Antibody Fv variants against a Gryllotalpicola cysteine methyltransferase

Target, cysteine methyltransferase from Gryllotalpicola: MLPAHGLRAGRRDQLRRHHRQARPVSRAADNDRRGLREYEAAGQFEADAFAEAVLDIVAQIPPGLVMSYGGIAAELGSRASRQVGKVMAHYGSEVPWWRVVHSDGRPADGHEDEALASYRAEGTPLRHSPSGYRIAMRDATWRR

Starting Fv, with the heavy and light chains each numbered sequentially: VH: QITLKESGPTLVKPTQTLTLTCTVSGFDLEGYSIHWIRQPPGKALEWLGVIWDEVQPKYNAAFMSRLTITKDNSKNQVVLTMNNMDPVDTATYYCARRGRLIRAVDYWGQGTLVTVSS VL: DIQMTQSPSSLSASVGDRVTITCKASQDIDDVLAWYQQKPGKAPKLLIYDASTRATGVPDRFSGSGYGTDFTFTISSLQPEDIATYFCQQNKKAPRTFGQGTKLEIK

Co-folded model of the target and the binder:
Amino acid sequence: MLPAHGLRAGRRDQLRRHHRQARPVSRAADNDRRGLREYEAAGQFEADAFAEAVLDIVAQIPPGLVMSYGGIAAELGSRASRQVGKVMAHYGSEVPWWRVVHSDGRPADGHEDEALASYRAEGTPLRHSPSGYRIAMRDATWRR
Amino acid sequence: QITLKESGPTLVKPTQTLTLTCTVSGFDLEGYSIHWIRQPPGKALEWLGVIWDEVQPKYNAAFMSRLTITKDNSKNQVVLTMNNMDPVDTATYYCARRGRLIRAVDYWGQGTLVTVSS
Amino acid sequence: DIQMTQSPSSLSASVGDRVTITCKASQDIDDVLAWYQQKPGKAPKLLIYDASTRATGVPDRFSGSGYGTDFTFTISSLQPEDIATYFCQQNKKAPRTFGQGTKLEIK
Repeated sequence: MLPAHGLRAGRRDQLRRHHRQARPVSRAADNDRRGLREYEAAGQFEADAFAEAVLDIVAQIPPGLVMSYGGIAAELGSRASRQVGKVMAHYGSEVPWWRVVHSDGRPADGHEDEALASYRAEGTPLRHSPSGYRIAMRDATWRR
Repeated sequence: QITLKESGPTLVKPTQTLTLTCTVSGFDLEGYSIHWIRQPPGKALEWLGVIWDEVQPKYNAAFMSRLTITKDNSKNQVVLTMNNMDPVDTATYYCARRGRLIRAVDYWGQGTLVTVSS
Repeated sequence: DIQMTQSPSSLSASVGDRVTITCKASQDIDDVLAWYQQKPGKAPKLLIYDASTRATGVPDRFSGSGYGTDFTFTISSLQPEDIATYFCQQNKKAPRTFGQGTKLEIK
């Protein structure tokens, strides 16, 4: 489960847009302990649904192409690229994790050498950078 | 209803190549990595490798010179090929799925015993 | 590679006893550890994942705990059907590695 270490950015907060279907935070604040527990359970279901949606997208990224954390968030109607990063850090080892990159073309933090082997095997467009290499995002970004 | 089933020869001669096919049903193979794991009689389980998509396997270094794993999502199949078999490779071979939010191998095939002898 | 050292290697206990098995990882694996039960001639069955979460349908007598490198698996009251070999497995880093197993027998 190597990629979890390199994906330390982001957070695992719920999809706030989807909370219009779940209990609002303000309701939880007004209620007894029973209401708070119910709100927390609903929040966990939404967090799991968000994680599954992220992983479904990542599993579909073709060899040689990539998506940014923000691009994945945008596909899910979210601006929370940090939450995508948290999902990848926690669950990402079972999907093609190297195909998820920073918007500036940096690979997953701490896994640049391992990811490079995969990019070369897949023919992922790369560009030279002072710190080594970056993904050539203009040529490599997958558009679903 | 999630199932994985290993198929292939049960007897192989030394130096021959083993080919095992894992056929899955009850889930979308494209969305999951598939692992190959073996268990020599009376011994610990050994992880052989994993494949995430149709072209990106990762192998246990101890076996990588002899292993090829391929995945064909349209056929719901994953194939293990292991070259240059030796009697020490006698084992039950399993294919298995790892859950994504369950960070563990959560479904195993029934396993197939492969005996390597003259 | 992360080595998983499991103890004891074998264990004999009476029905109703509390059974404890330990597993130690050579490197920090957070809570990404699973426990499996394997009966003779069968594939392993997942009992516990993420160190402490029971898989669906697993009786309450099975539990797990730990974080980092030191993990414990417990059967609170041993039943006759619990005769099996029990394995831990780390799923944090490739290659995925297993404990050598604990063979559990009933006295």

All structures and binding effects here are computed predictions, and experiments might show something different.

Step 1. Heavy W52Y replaces a CDR-H2 tryptophan that hydrogen-bonds to the backbone of target S93 and lies against target E94, V95 and W98. With this substitution, the binder's predicted hold on the target loosens sharply. No reliable pose emerges, perhaps because tyrosine cannot cover the same surface while placing the same hydrogen bond. The starting Fv remains the working design.

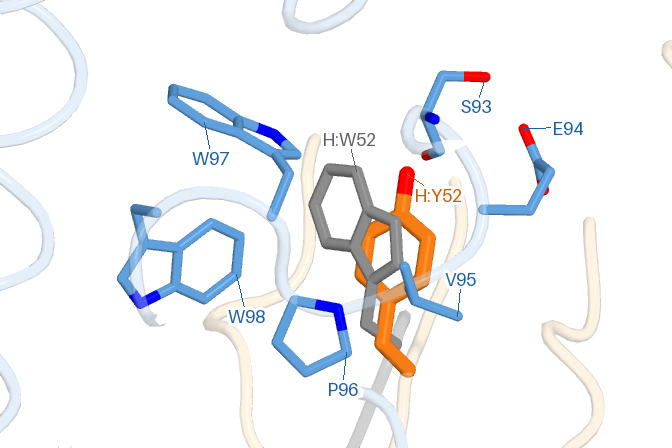
Heavy W52Y overlaid on the earlier pose near target S93 to W98, with the old side chain gray, the new one orange and target residues blue. These views use one predicted model apiece and draw its polar contacts as dashes; the description keeps to bonds found in a majority of the models.

Step 2. Heavy R103Q changes a CDR-H3 arginine that hydrogen-bonds to target H90 and rests on both H90 and Y91. All told, the variant is predicted to bind far more weakly and is dropped. Its placement is uncertain. The two target rings probably suit arginine's long, flat-ended side chain better than a shorter, neutral one.

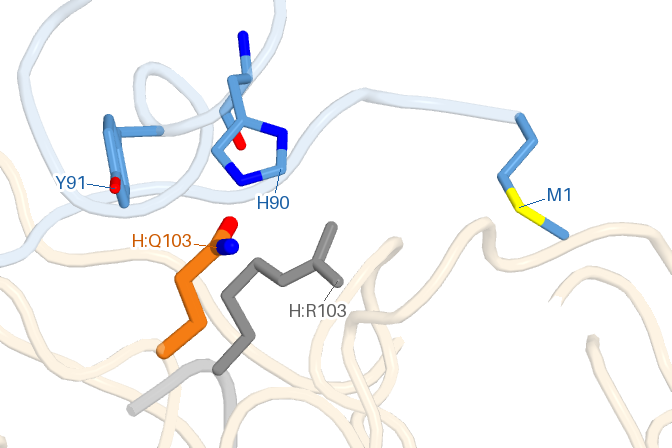
Heavy R103Q with target M1, H90 and Y91.

Step 3. Heavy R100N alters a CDR-H3 arginine that forms salt bridges with target E52 and D56, leans on target L55 and hydrogen-bonds to its backbone. Predicted affinity shows a steep decline from the working design. The variant has no dependable pose, and asparagine likely lacks the reach and charge to engage this acidic helix.

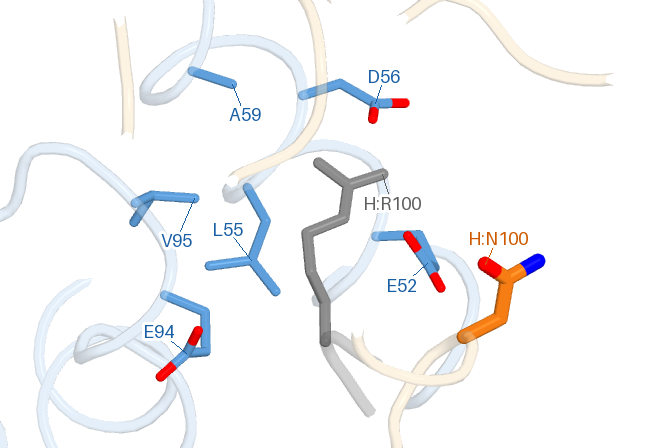
Heavy R100N overlaid on the earlier pose, beside target E52, L55 and D56.

Step 4. Heavy L101Y puts an aromatic ring in place of a CDR-H3 leucine nestled among target D48, A51, E52 and Y91. With tyrosine, the modelled hold loosens greatly, so leucine stays. No trustworthy arrangement is found; a rigid ring may be too bulky for the space between these helical residues.

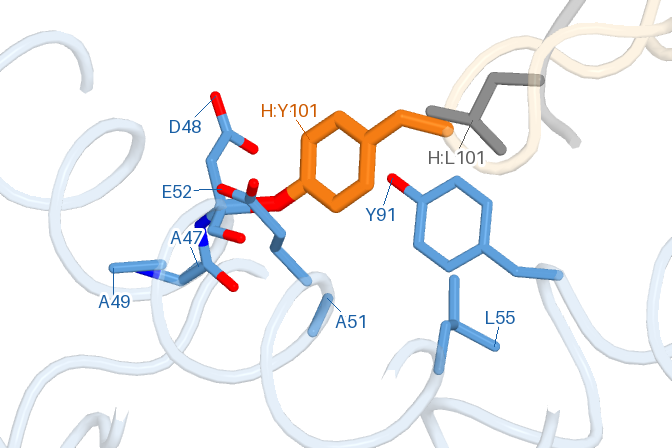
Heavy L101Y among target D48, A51, E52 and Y91.

Step 5. Heavy R98F replaces a CDR-H3 arginine that hydrogen-bonds to target S93 and lies along target E94, forming a salt bridge with it. Overall, the variant is predicted to bind far more strongly, and it becomes the working design. Phenylalanine keeps only the packing against E94, the pose shifts, and heavy Q56 gains a hydrogen bond to the backbone of target S118. Since E94 has other polar partners in heavy S33, heavy H35 and light R96, burying another charge here may cost more than it returns.

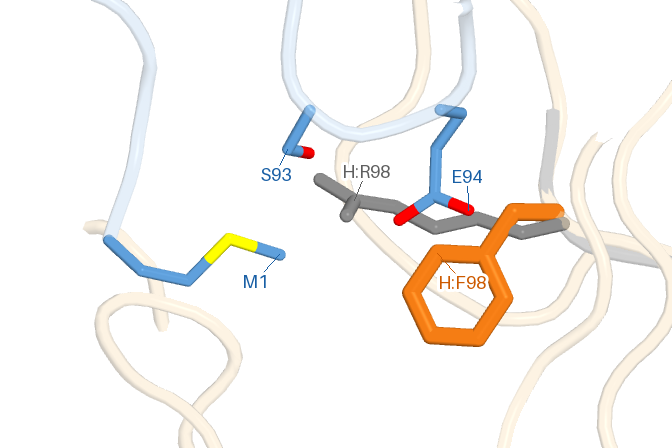
Heavy R98F with target M1, S93 and E94.

Step 6. Heavy H35K changes the CDR-H1 histidine that hydrogen-bonds to target E94. Computed affinity falls far below that of the working design. Lysine makes a salt bridge with E94, but the pose moves, and heavy S33 no longer packs against that glutamate. The position may need histidine's compact shape and bonding geometry more than a complementary charge.

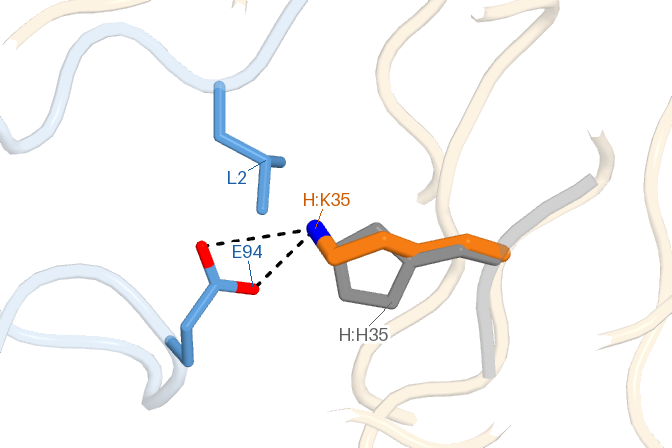
Heavy H35K near target L2 and E94, with the old binder overlaid on the new pose.

Step 7. Heavy S33T adds a methyl group to a CDR-H1 serine that touches target E94 and hydrogen-bonds to it. With threonine, the predicted hold is essentially unchanged, and serine is retained. Both contacts survive a shift in pose, while heavy W52 picks up target P96. Keeping the hydroxyl appears to be enough.

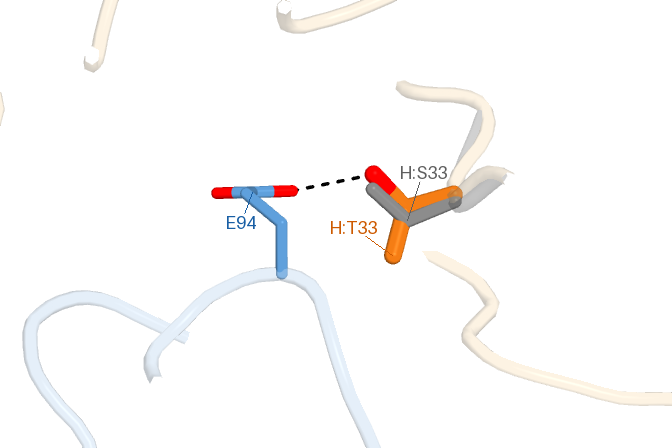
Heavy S33T beside target E94, with the old binder overlaid on the new pose.

Step 8. Heavy H35D swaps the histidine bonded to target E94 for an acid. The variant is expected to bind much more weakly and is set aside. Aspartate has no stable contact with the target, and the binder takes a different pose. Repulsion from E94 may contribute, but the decline with either charge suggests that histidine's particular fit matters.

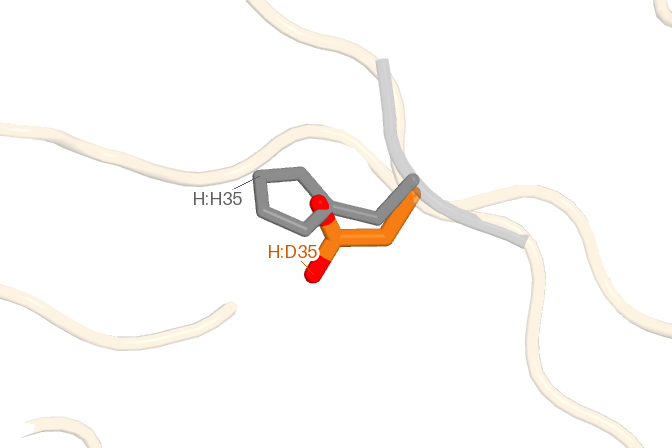
Heavy H35D with the old binder overlaid on the new pose and no target residue close enough to draw.

Step 9. Heavy L101F returns to the leucine seated by target D48 and Y91. Predicted affinity drops steeply from the working design. The binder sits differently, with phenylalanine packing against Y91 alone. As tyrosine also fares poorly, the likely obstacle is the ring itself, with or without a hydroxyl.

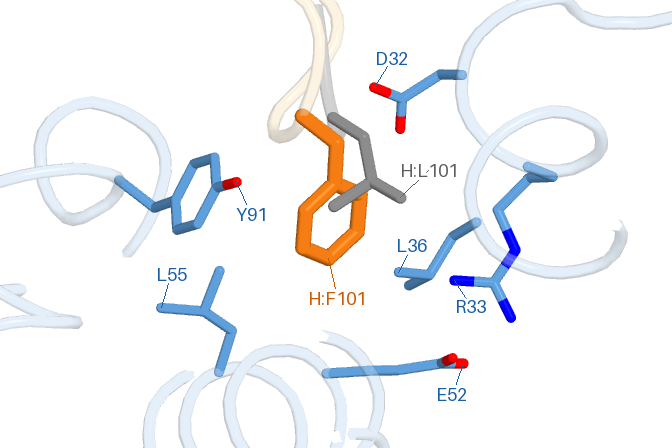
Heavy L101F near target E52, L55 and Y91, with the old binder overlaid on the new pose.

Step 10. Heavy R100L replaces the arginine that, in the working design, rests on target L55 and pairs with target D56. With leucine, the computed hold becomes far looser, and the variant is not kept. It cannot be placed with confidence. Leucine could in principle contact L55, but a nonpolar contact seems no substitute for the salt bridge.

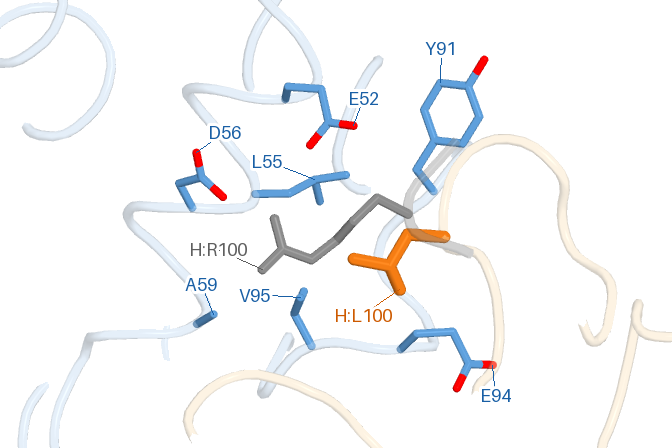
Heavy R100L overlaid on the earlier pose, near target E52, L55, D56 and A59.

Step 11. Heavy R100H puts histidine in place of the same arginine beside target L55 and D56. All told, this variant is predicted to bind far more weakly, and arginine stays. The pose is again unresolved. Histidine is short and mostly neutral, so all three replacements point to a need for length and positive charge.

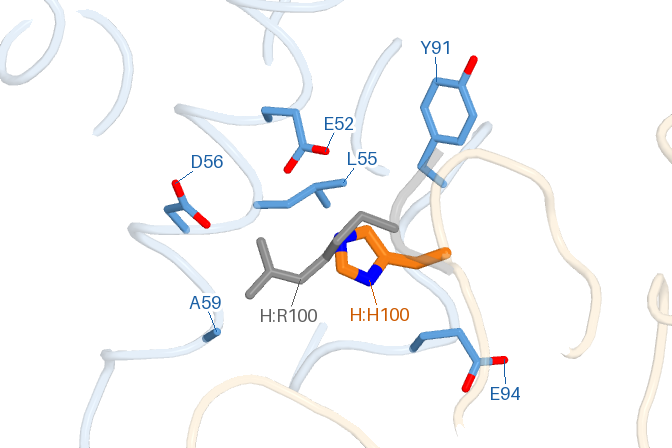
Heavy R100H overlaid on the earlier pose, near target E52, L55, D56 and Y91.

Step 12. Light A94W enlarges a CDR-L3 alanine that only grazes target M1. Predicted affinity improves over the working design, and the substitution is carried forward alongside heavy R98F. Tryptophan lies against target M1 and S93, while in the shifted pose heavy S33 gives up its packing against target E94. The large ring probably covers surface that alanine leaves open.

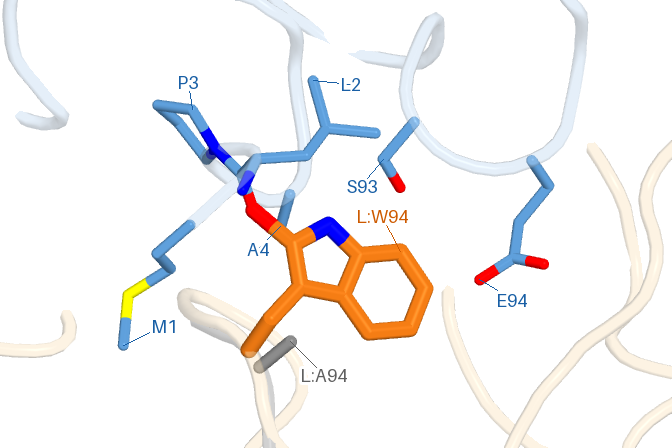
Light A94W near target M1 to A4, S93 and E94, with the old binder overlaid on the new pose.

Step 13. Heavy D106K reverses the charge of a CDR-H3 residue that has no lasting target contact. With lysine, the modelled hold is about the same, so aspartate remains. Lysine makes no steady contact either, which likely explains the tolerance. As the pose adjusts, heavy R100 gains packing against target E52 and light W94 loses it against target S93.

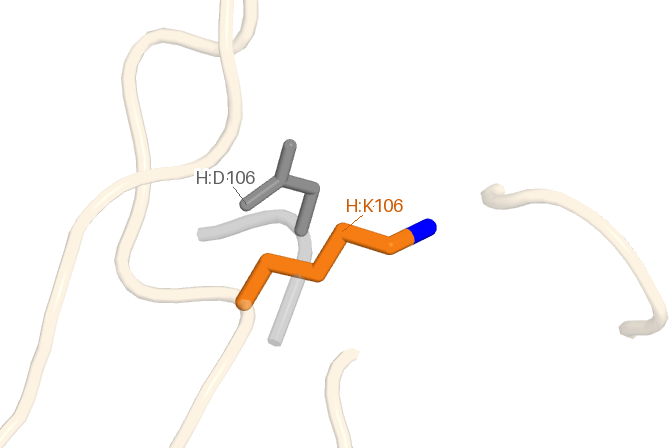
Heavy D106K, with no target residue close enough to draw.

Step 14. Heavy Q56N shortens a CDR-H2 glutamine that contacts target W98 and S118 and hydrogen-bonds to the S118 backbone. On balance, the variant is predicted to bind much as before, and glutamine is kept. In a shifted pose, asparagine still touches W98 and hydrogen-bonds to target S118 and E122. Either amide seems able to find partners here.

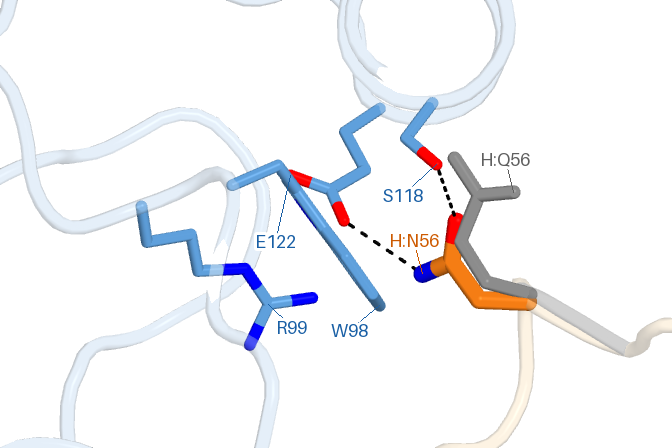
Heavy Q56N near target W98, R99, S118 and E122, with the old binder overlaid on the new pose.

Step 15. Heavy G31A adds a methyl group to a CDR-H1 glycine that just brushes target A59. Computed affinity shows no real departure from the working design, which keeps glycine. The pose moves, but alanine's contact with A59 is just as faint, suggesting a peripheral position.

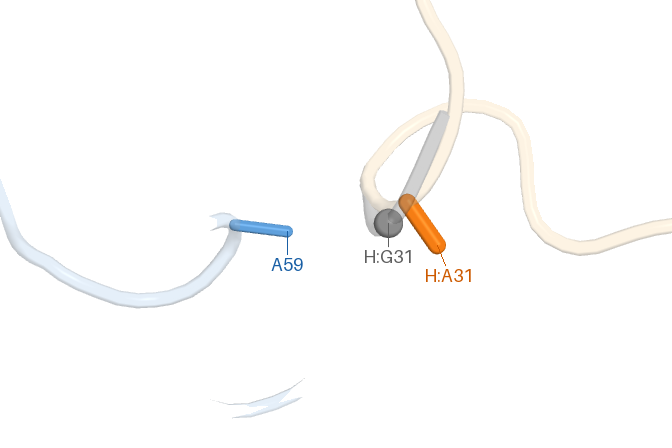
Heavy G31A beside target A59.

Step 16. Light W94F trims the ring that lies against target M1 and S93. With phenylalanine, the predicted hold is about the same, and tryptophan stays. The pose shifts, and the smaller ring packs against S93 only. An aromatic group that reaches S93 may supply most of the advantage over alanine.

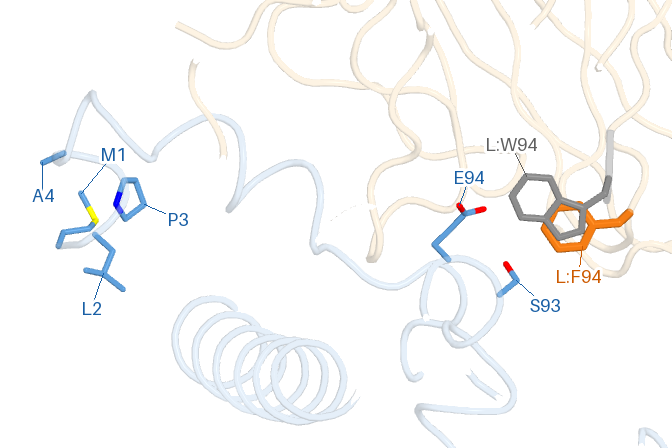
Light W94F with target M1 to A4, S93 and E94.

Step 17. Heavy R103V puts a short, branched side chain in place of the arginine that hydrogen-bonds to target H90 and lies across H90 and Y91. The variant is expected to bind far more weakly and is not adopted. No convincing pose is obtained. Like glutamine, valine probably cannot reproduce arginine's reach and charged, flat face over these rings.

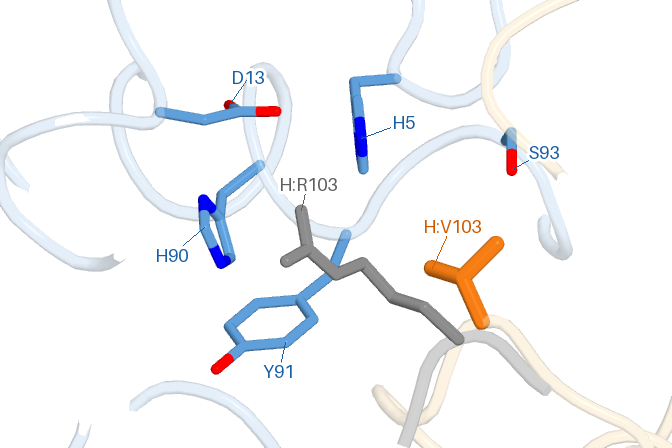
Heavy R103V overlaid on the earlier pose, near target H90, Y91 and S93.

The best design of the series carries heavy R98F and light A94W. It has a confidently modelled interface and is predicted to bind far more strongly than the starting Fv.

Final sequence: VH: QITLKESGPTLVKPTQTLTLTCTVSGFDLEGYSIHWIRQPPGKALEWLGVIWDEVQPKYNAAFMSRLTITKDNSKNQVVLTMNNMDPVDTATYYCARFGRLIRAVDYWGQGTLVTVSS VL: DIQMTQSPSSLSASVGDRVTITCKASQDIDDVLAWYQQKPGKAPKLLIYDASTRATGVPDRFSGSGYGTDFTFTISSLQPEDIATYFCQQNKKWPRTFGQGTKLEIK

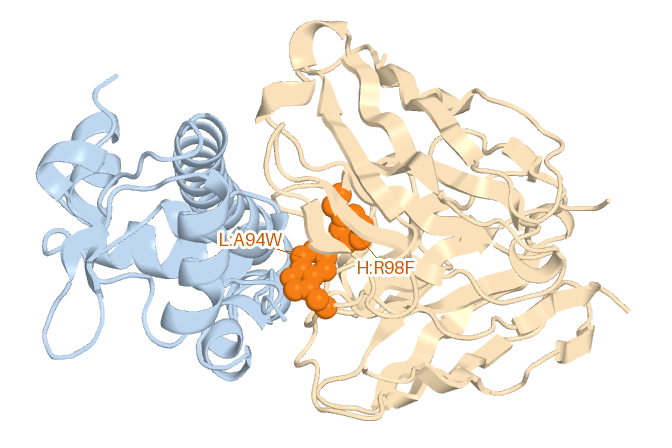
The whole final complex, with the target pale blue, the binder pale orange, and heavy F98 and light W94 as orange spheres.

The predictions favor a binder that surrounds target E94 with well-fitted polar groups and aromatic rings. Heavy S33 and H35 supply hydrogen bonds, light R96 supplies a salt bridge, and heavy W52 and F98 pack alongside. In CDR-H3, they also favor arginine at heavy 100 for target E52 and D56, leucine at heavy 101 against target D48 and Y91, and arginine at heavy 103 over target H90 and Y91. At light 94, near target M1 and S93, tryptophan and phenylalanine serve about equally. Light R96, heavy D53 (paired with target R99) and heavy V55 (against target P63) are never varied, so their importance is untested.

Predicted binding tolerates conservative changes at heavy 31, 33 and 56, and a charge reversal at heavy 106. The substitutions to avoid, on these predictions, are shorter uncharged residues at heavy 100 or 103, aromatic rings at heavy 101, tyrosine at heavy 52, and lysine or aspartate at heavy 35. A salt bridge to target E94 is not enough to justify a residue: at both heavy 35 and heavy 98, the modelled preference is for the side chain that does not make one.